Substitutions in a minibinder against a TonB C-terminal domain-containing protein

The target is the TonB C-terminal domain-containing protein of Paremcibacter congregatus.

Target sequence: MMNIKHMIKIAVATALISLPFVSVNSASANEVADWQGKVGQKIAKKQIYPRSAMRKEIEGSAKIKVSIARTGEIKNFEMIEKTGHDVLDQEVPKLMDRLNPLPTPPASLTDDQLSFVMPISWRLQ

Starting binder: DDEDDDFYTRIHILSIAININTSYITSLVTRLLENEDGDDEEDARLLKALAAAAATRAAQIKALQELQNQMESAQ

The two are predicted to dock like this:
């Protein structure tokens, strides 16, 4: 049975995630949000749709767990969700090479949090 | 050649940021749960970070909904 302190932590965490009106303005949160946007921009700019996949109208999504150094250097990655298509899955390592290094993460991100999930999608308009 | 202006690209970028932020939030919750008998200062720091990240995620989701609405109105 969880103690009262643990129950309060869970209740507070749940409320913070669930309530859209919670407003906390901190430099640390702004730094992380800005960094996440920069990472997203680099992904969008560096992503390439393989020509063979485009010709065959192959679409897909992947989720890649990425670990980075404090410099932003990509230390390793693992596809935790594959696209289901070899041609797109084979593009993932090439994309990781083009992304390296990612923008330097803020100091407010802890070491345990230098691993994150990167979503990659290939969609035809 | 400025593709950042189309709705699909902007929604795509924002979706990436939201998913990265969600992974960060999950990590903070995990740390809170693992710190059962831990230092109250660590709990306060994690809760403060969680509150900020959750507020940012709420704003990101609202921005995404607004972009989707603008895209539907333009079509």
């Amino acid at each position: 049975m969880m103690n009262i302190k643990h129950m309060i932590k869970i209740a507070v965490a749940t409320a913070l995630i669930s309530l859209p009106f919670v407003s906390v303005n901190s430099a640390s949160a702004n730094e992380v949000a800005d960094w996440q946007g920069k990472v997203g921009q680099k992904i969008a700019k560096k992503q390439i749709y393989p020509r063979s996949a485009m010709r065959k109208e192959i679409e897909g999504s992947a989720k890649i767990k990425v670990s980075i150094a404090r410099t932003g250097e990509i230390k390793n990655f693992e596809m935790i969700e594959k696209t289901g298509h070899d041609v797109l899955d084979q593009e993932v390592p090439k994309l990781m090479d083009r992304l390296n290094p990612l923008p330097t993460p803020p100091a407010s991100l802890t070491d345990d949090q230098l691993s994150f999930v990167m979503p990659i999608s290939w969609r035809l308009q | 050649d400025d593709e950042d202006d189309d709705f699909y690209t902007r929604i795509h970028i924002l979706s990436i940021a939201i998913n990265i932020n969600t992974s960060y939030i999950t990590s903070l919750v995990t740390r809170l749960l693992e710190n059962e008998d831990g230092d109250d200062e660590e709990d306060a720091r994690l809760l403060k970070a969680l509150a900020a990240a959750a507020a940012t995620r709420a704003a990101q989701i609202k921005a995404l909904q607004e972009l989707q609405n603008q895209m539907e109105s333009a079509q």

Every structure and binding outcome here is a computational prediction, not a measurement.

The first step computes Y8F/A54E against the starting binder, and the result is strongly positive for predicted binding. In the first helix, Tyr8 only grazes target Arg123 and Gln125, and Phe8 makes no lasting contact. In the second, Ala54 scarcely reaches target Leu16, whereas Glu54 packs against it, presumably through its methylenes. The pose shifts, drawing binder Ser23 onto target Val117 and letting binder Tyr24 hydrogen-bond to target Asp112. Either substitution could be responsible, and both enter the working design.

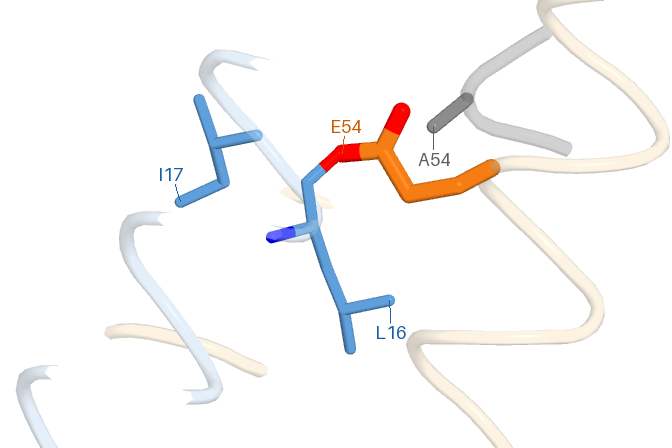
A54E beside target Leu16 and Ile17, with the old side chain gray, the new one orange and target residues blue. These views use one predicted model apiece and draw its polar contacts as dashes; the text goes by what most predictions agree on, which may be fewer bonds.

When you put I16V/A59N into the binder, predicted affinity falls sharply. Ile16, in the first helix, lies against target Gly40, Ile43 and Pro119, while Ala59 merely brushes the target around Ala33. The variant cannot be placed reliably. Valine's missing carbon may leave that hydrophobic patch underfilled, though Asn59 could also contribute.

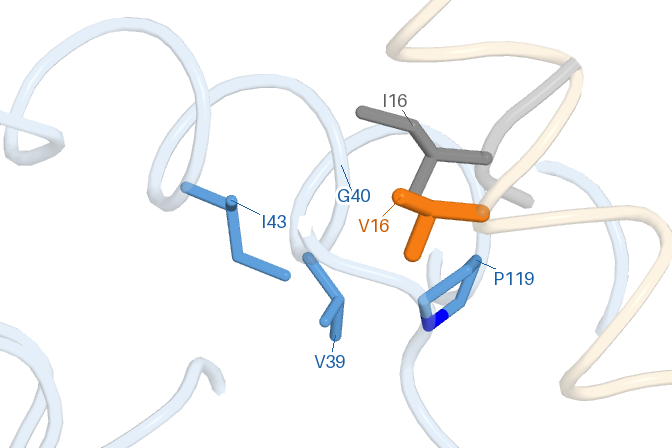
I16V with target Val39, Gly40, Ile43 and Pro119.

With I13N/E54M/R57V installed, the design is expected to be a far inferior binder, and it docks differently. Ile13 covers target Gly40 and Gln41, but polar Asn13 ends up hydrogen-bonded to the backbone of target Val117. Met54 still packs on target Leu16, while Val57 cannot replace the hydrogen bond from Arg57 to the target's Ile17 backbone. Giving up both anchors plausibly unsettles the pose.

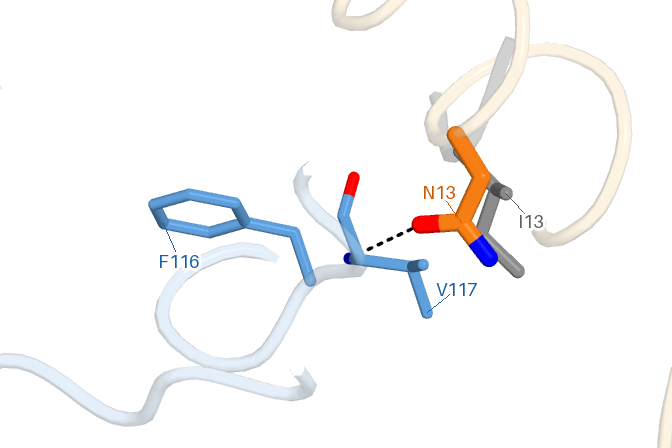
I13N near target Phe116 and Val117, with the old binder laid onto the new pose.

Computed against the working design, D43N/T56S is strongly negative for binding, and the pose becomes uncertain. Both sit in the second helix, where Asp43 forms a salt bridge with target Lys9 and Thr56 packs on target Val32 and Ala33. Asparagine removes the charge and serine the methyl group, so either could matter.

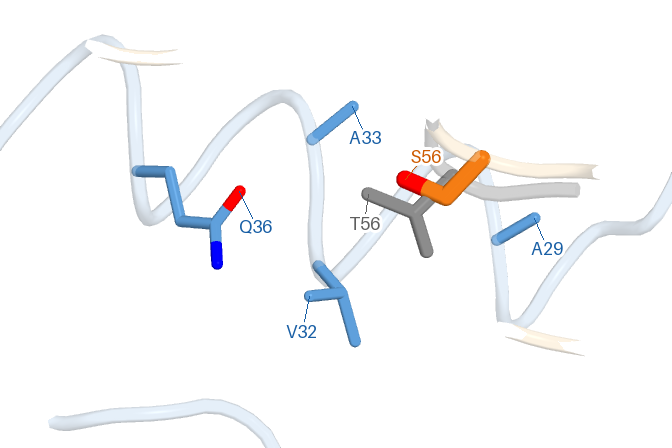
T56S near target Val32 and Ala33, with the variant laid onto the earlier pose.

Put in D1E/N21R, and modelled affinity drops steeply. Neither residue at the binder's N-terminus holds on to the target. Asn21 rests against target Gln36, but Arg21, in a different pose, hydrogen-bonds to the backbone of target Gln125. The longer, charged side chain may not fit the original site.

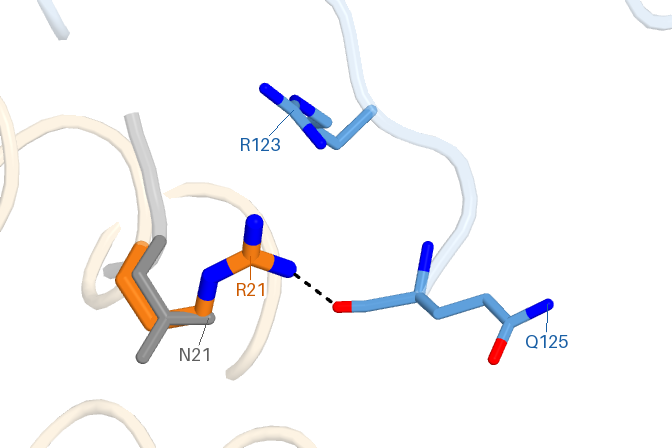
N21R near target Arg123 and Gln125, with the old binder laid onto the new pose.

With A49K/A74L, the prediction is a much poorer binder with no dependable placement. Neither of these second-helix alanines touches the target consistently, so the contacts do not explain the loss.

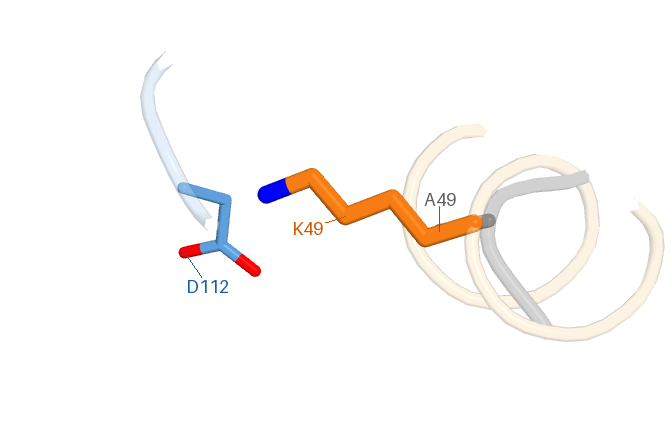
A49K near target Asp112, with the variant laid onto the earlier pose.

N19W/I20M/N21D computes as heavily negative for binding, leaving the docking unresolved. Along the first helix, Asn19 packs on target Pro119, Ile20 on target Gln36 and Phe116, and Asn21 on that same glutamine. A bulky indole, a flexible methionine and a new charge together probably ask too much of this closely fitted stretch.

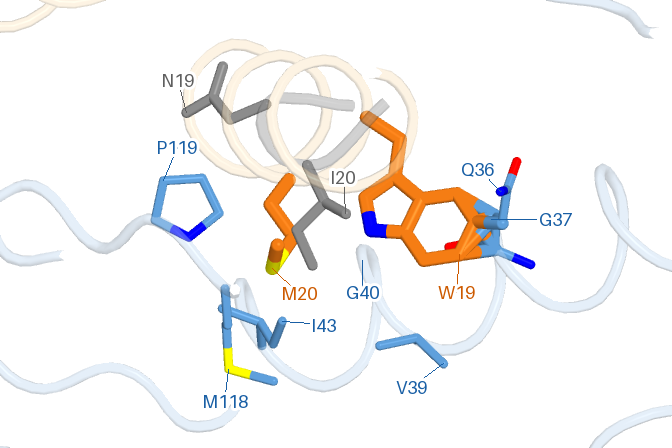
I20M and N19W among target Gln36, Val39, Gly40, Ile43 and Pro119.

When you introduce I16L/G38A/D43L, expected affinity plunges and no convincing complex emerges. Leucine moves the branch point of the side chain facing target Gly40, Ile43 and Pro119. Ala38 stiffens the binder's connecting loop, where glycine just reaches target Lys5, and Leu43 cannot form a salt bridge with target Lys9. The effects cannot be separated.

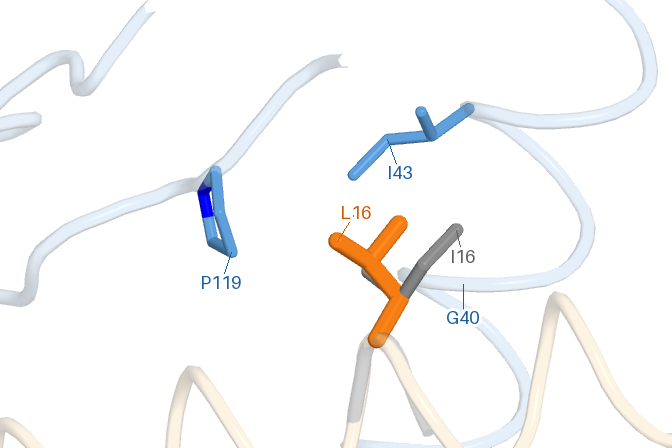
I16L against target Gly40, Ile43 and Pro119.

With L32M/L33H in place, the design is predicted to be an inferior binder. At the end of the first helix, Leu32 skims target Lys9 and Ala13, and Leu33 packs on target Ile10. Neither replacement keeps a stable contact, and binder Leu50 also leaves target Ala13. Polar histidine seems a poor partner for an isoleucine.

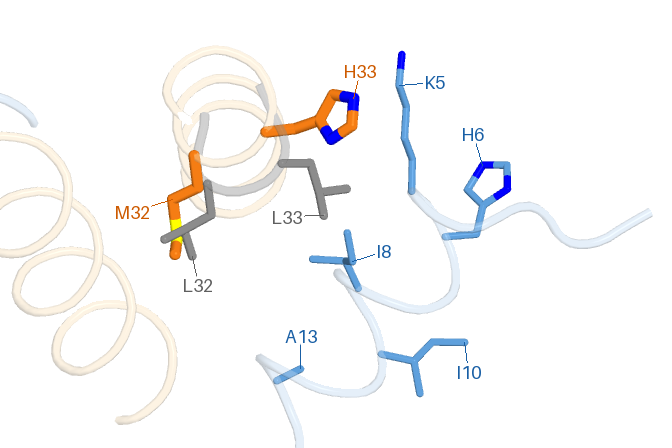
L33H and L32M beside target His6, Ile10 and Ala13.

Set against the working design, I13V/L28F/E54G is negative for computed binding. Val13 keeps the contacts with target Gly40 and Gln41, and Phe28 packs on target Gln113 where leucine hardly met the target. Gly54, however, gives up target Leu16, and binder Thr56 loses target Val32. Glycine, with no side chain and little helix propensity, may loosen the second helix, outweighing new hydrogen bonds along the first.

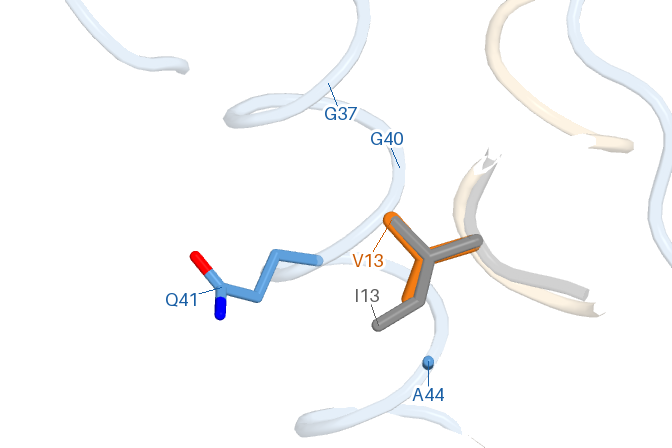
I13V with target Gly37, Gly40, Gln41 and Ala44.

Add A17K/Y24F/L33M, and predicted affinity falls a long way, with the binder's position in doubt. Ala17 sits against target Gln36, where lysine may be too large. Phe24 lacks the hydroxyl that bonds to target Asp112, and Met33 replaces the leucine on target Ile10. No single culprit can be identified.

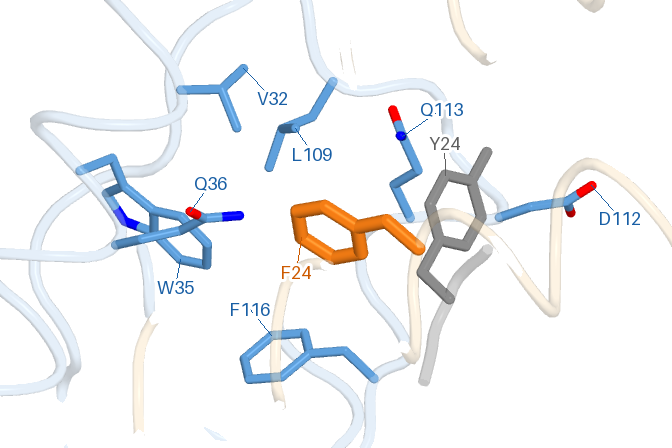
Y24F among target Val32, Leu109, Asp112, Gln113 and Phe116.

Carrying I16H/L33S/D43Q, the design should be a far weaker binder, and it finds no trustworthy pose. Histidine brings polarity to the target's Ile43 and Pro119, serine offers little to target Ile10, and glutamine removes the charge paired with target Lys9. Each plausibly costs something.

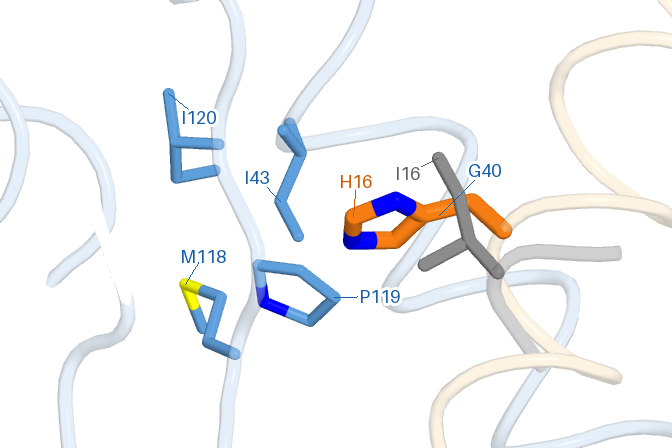
I16H with target Gly40, Ile43 and Pro119.

Computed against the working design, D4E/Y24I/E54V is positive for binding. Position 4 stays clear of the target. Ile24 gives up tyrosine's hydrogen bond to target Asp112, but keeps target Gln113 and adds packing on target Phe116. Val54 offers target Leu16 a wholly nonpolar partner. Elsewhere, binder Arg45 pairs with target Asp112, while binder Asn21 and Ser23 hydrogen-bond to target Gln36 and the Val117 backbone, respectively. Better hydrophobic matching is a reasonable explanation, though nothing is isolated. All three are carried forward.

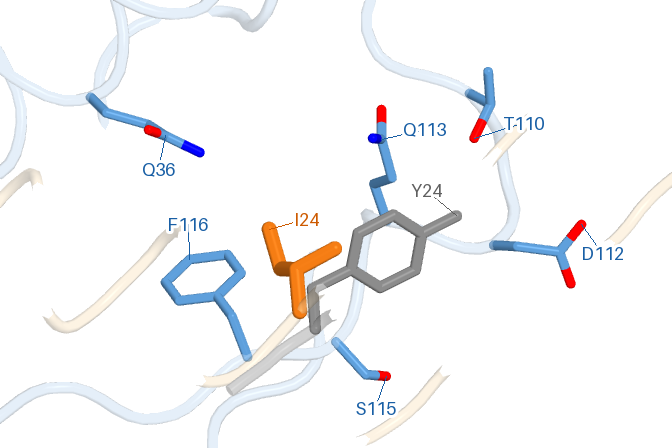
Y24I beside target Asp112, Gln113 and Phe116.

When you put I16V/I24Y into this new working design, predicted affinity falls sharply. Val16 keeps isoleucine's partners, though perhaps less snugly. Tyr24 packs on target Val32, Leu109 and Gln113 but leaves Phe116, and binder Arg57 loses its bond to the target's Ile17 backbone. Both steps containing Val16 now fare badly, although the reversion at 24 may share the blame here.

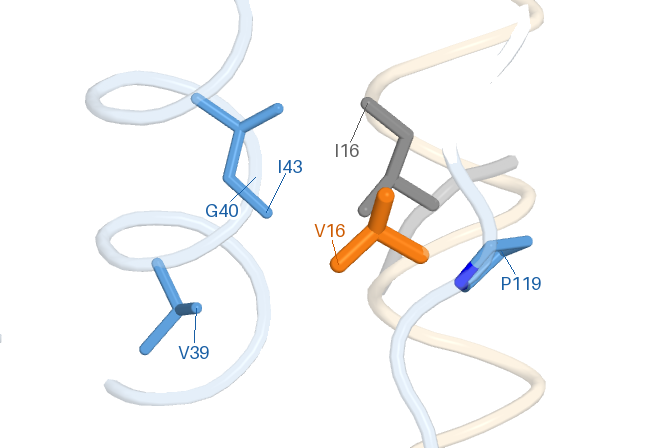
I16V facing target Val39, Gly40, Ile43 and Pro119.

With H12Y/R31K/A49K installed, the model gives a much inferior binder. His12 only brushes target Ala44, whereas Tyr12 hydrogen-bonds to target Gln47 and the Ser121 backbone. Lys31 preserves arginine's salt bridge with target Asp112. But Lys49 loses the backbone hydrogen bond that Ala49 now makes with target Gln113, and binder Ile24 comes off target Gln113 and Phe116. The gains at the edge apparently cannot pay for these losses.

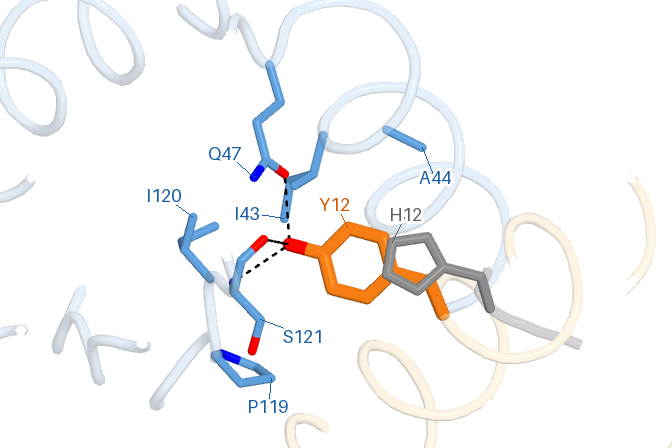
H12Y with target Ala44, Gln47 and Ser121.

I13L/A17S/D40F computes as strongly negative for binding, without a credible pose. Leu13 reshapes the side chain over target Gly40 and Gln41, and Ser17 adds a hydroxyl against target Gln36. Phe40, in the second helix, removes aspartate's salt bridge with target Lys5, the most obvious chemical loss, though not a proven cause.

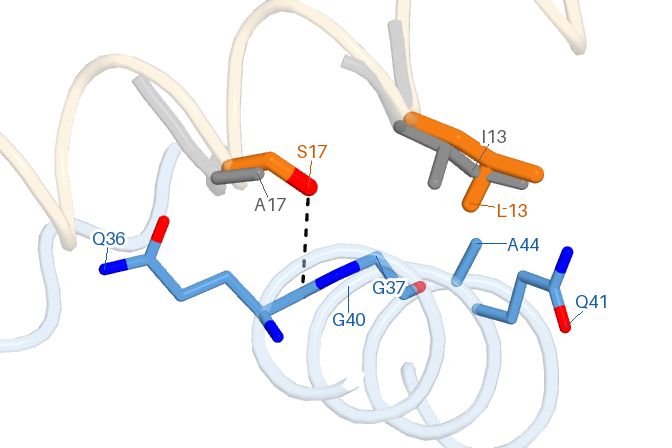
I13L and A17S along target Gln36, Gly40 and Gln41.

Put in H12Y/A49K, and expected affinity falls. Tyr12 again reaches target Gln47 and Ser121, while Lys49 bonds to the backbone of target Ser108 instead of Gln113. The pose shifts, and binder Ile24 loses target Phe116. The decline is milder than with R31K included, suggesting that arginine serves better at 31, at least in this background.

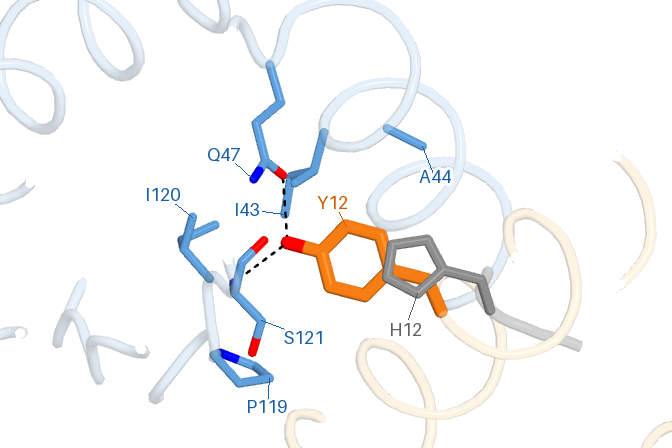
H12Y beside target Ile43, Gln47 and Ser121.

With R31K/A49K, the design is predicted to be a far poorer binder. Lys31 still pairs with target Asp112, but Lys49 only grazes target Ser108 and Thr110, and binder Ile24 again leaves target Gln113 and Phe116. Every variant containing Lys49 does worse, hinting that its bulk disrupts this region, although it is never tested alone.

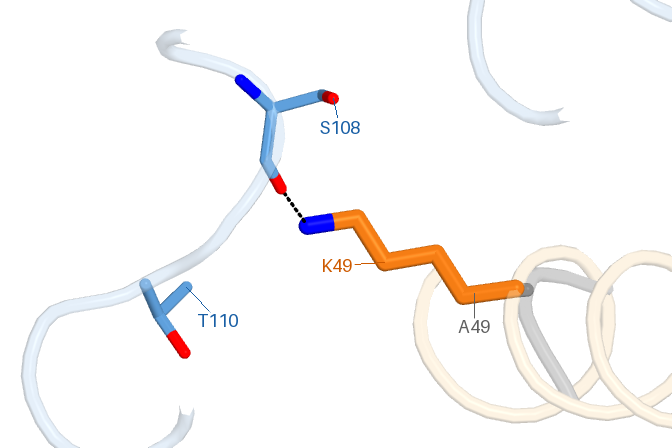
A49K near target Ser108 and Thr110, with the old binder laid onto the new pose.

The best design overall therefore carries D4E/Y8F/Y24I/A54V relative to the start. Its interface is confidently modelled, and it is predicted to bind far better.

Final binder: DDEEDDFFTRIHILSIAININTSIITSLVTRLLENEDGDDEEDARLLKALAAAVATRAAQIKALQELQNQMESAQ

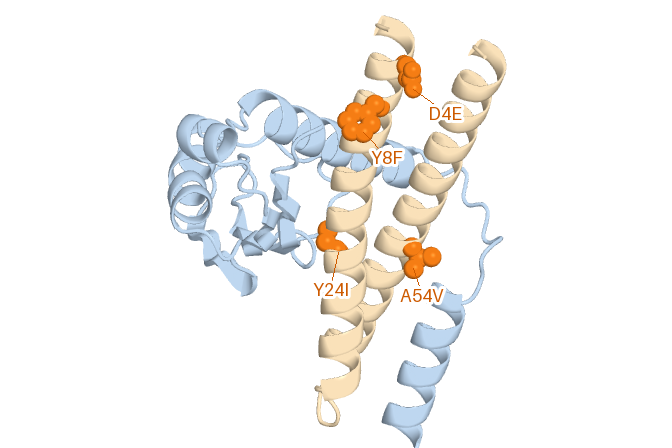
The final complex, with the target pale blue, the binder pale orange and side chains differing from the start as orange spheres.

Since substitutions always come in groups, the preferences at individual positions are inferences. On the binder's first helix, the predictions favor branched hydrophobic residues: Ile13 and Ile16 over the target's Gly40, Ile20 and Ile24 against its Phe116, and Leu33 on its Ile10. They also favor a small Ala17, with Asn21 and Ser23 bonding to target Gln36 and the Val117 backbone. On the second helix, Leu47, Leu50 and Val54 cover the target's nonpolar stretch from Val12 to Ile17, Thr56 meets its Val32 and Ala33, and Arg57 holds its Ile17 backbone.

The favored charges are complementary, with binder Asp40 and Asp43 facing target Lys5 and Lys9, and binder Arg31 and Arg45 facing target Asp112. The predictions argue against neutralizing those aspartates, changing Ile16, putting polar residues at 13 or 33, placing charges at 17 or 21, and using lysine at 49 or glycine at 54. Above all, they favor keeping the central packing over collecting extra hydrogen bonds at the rim.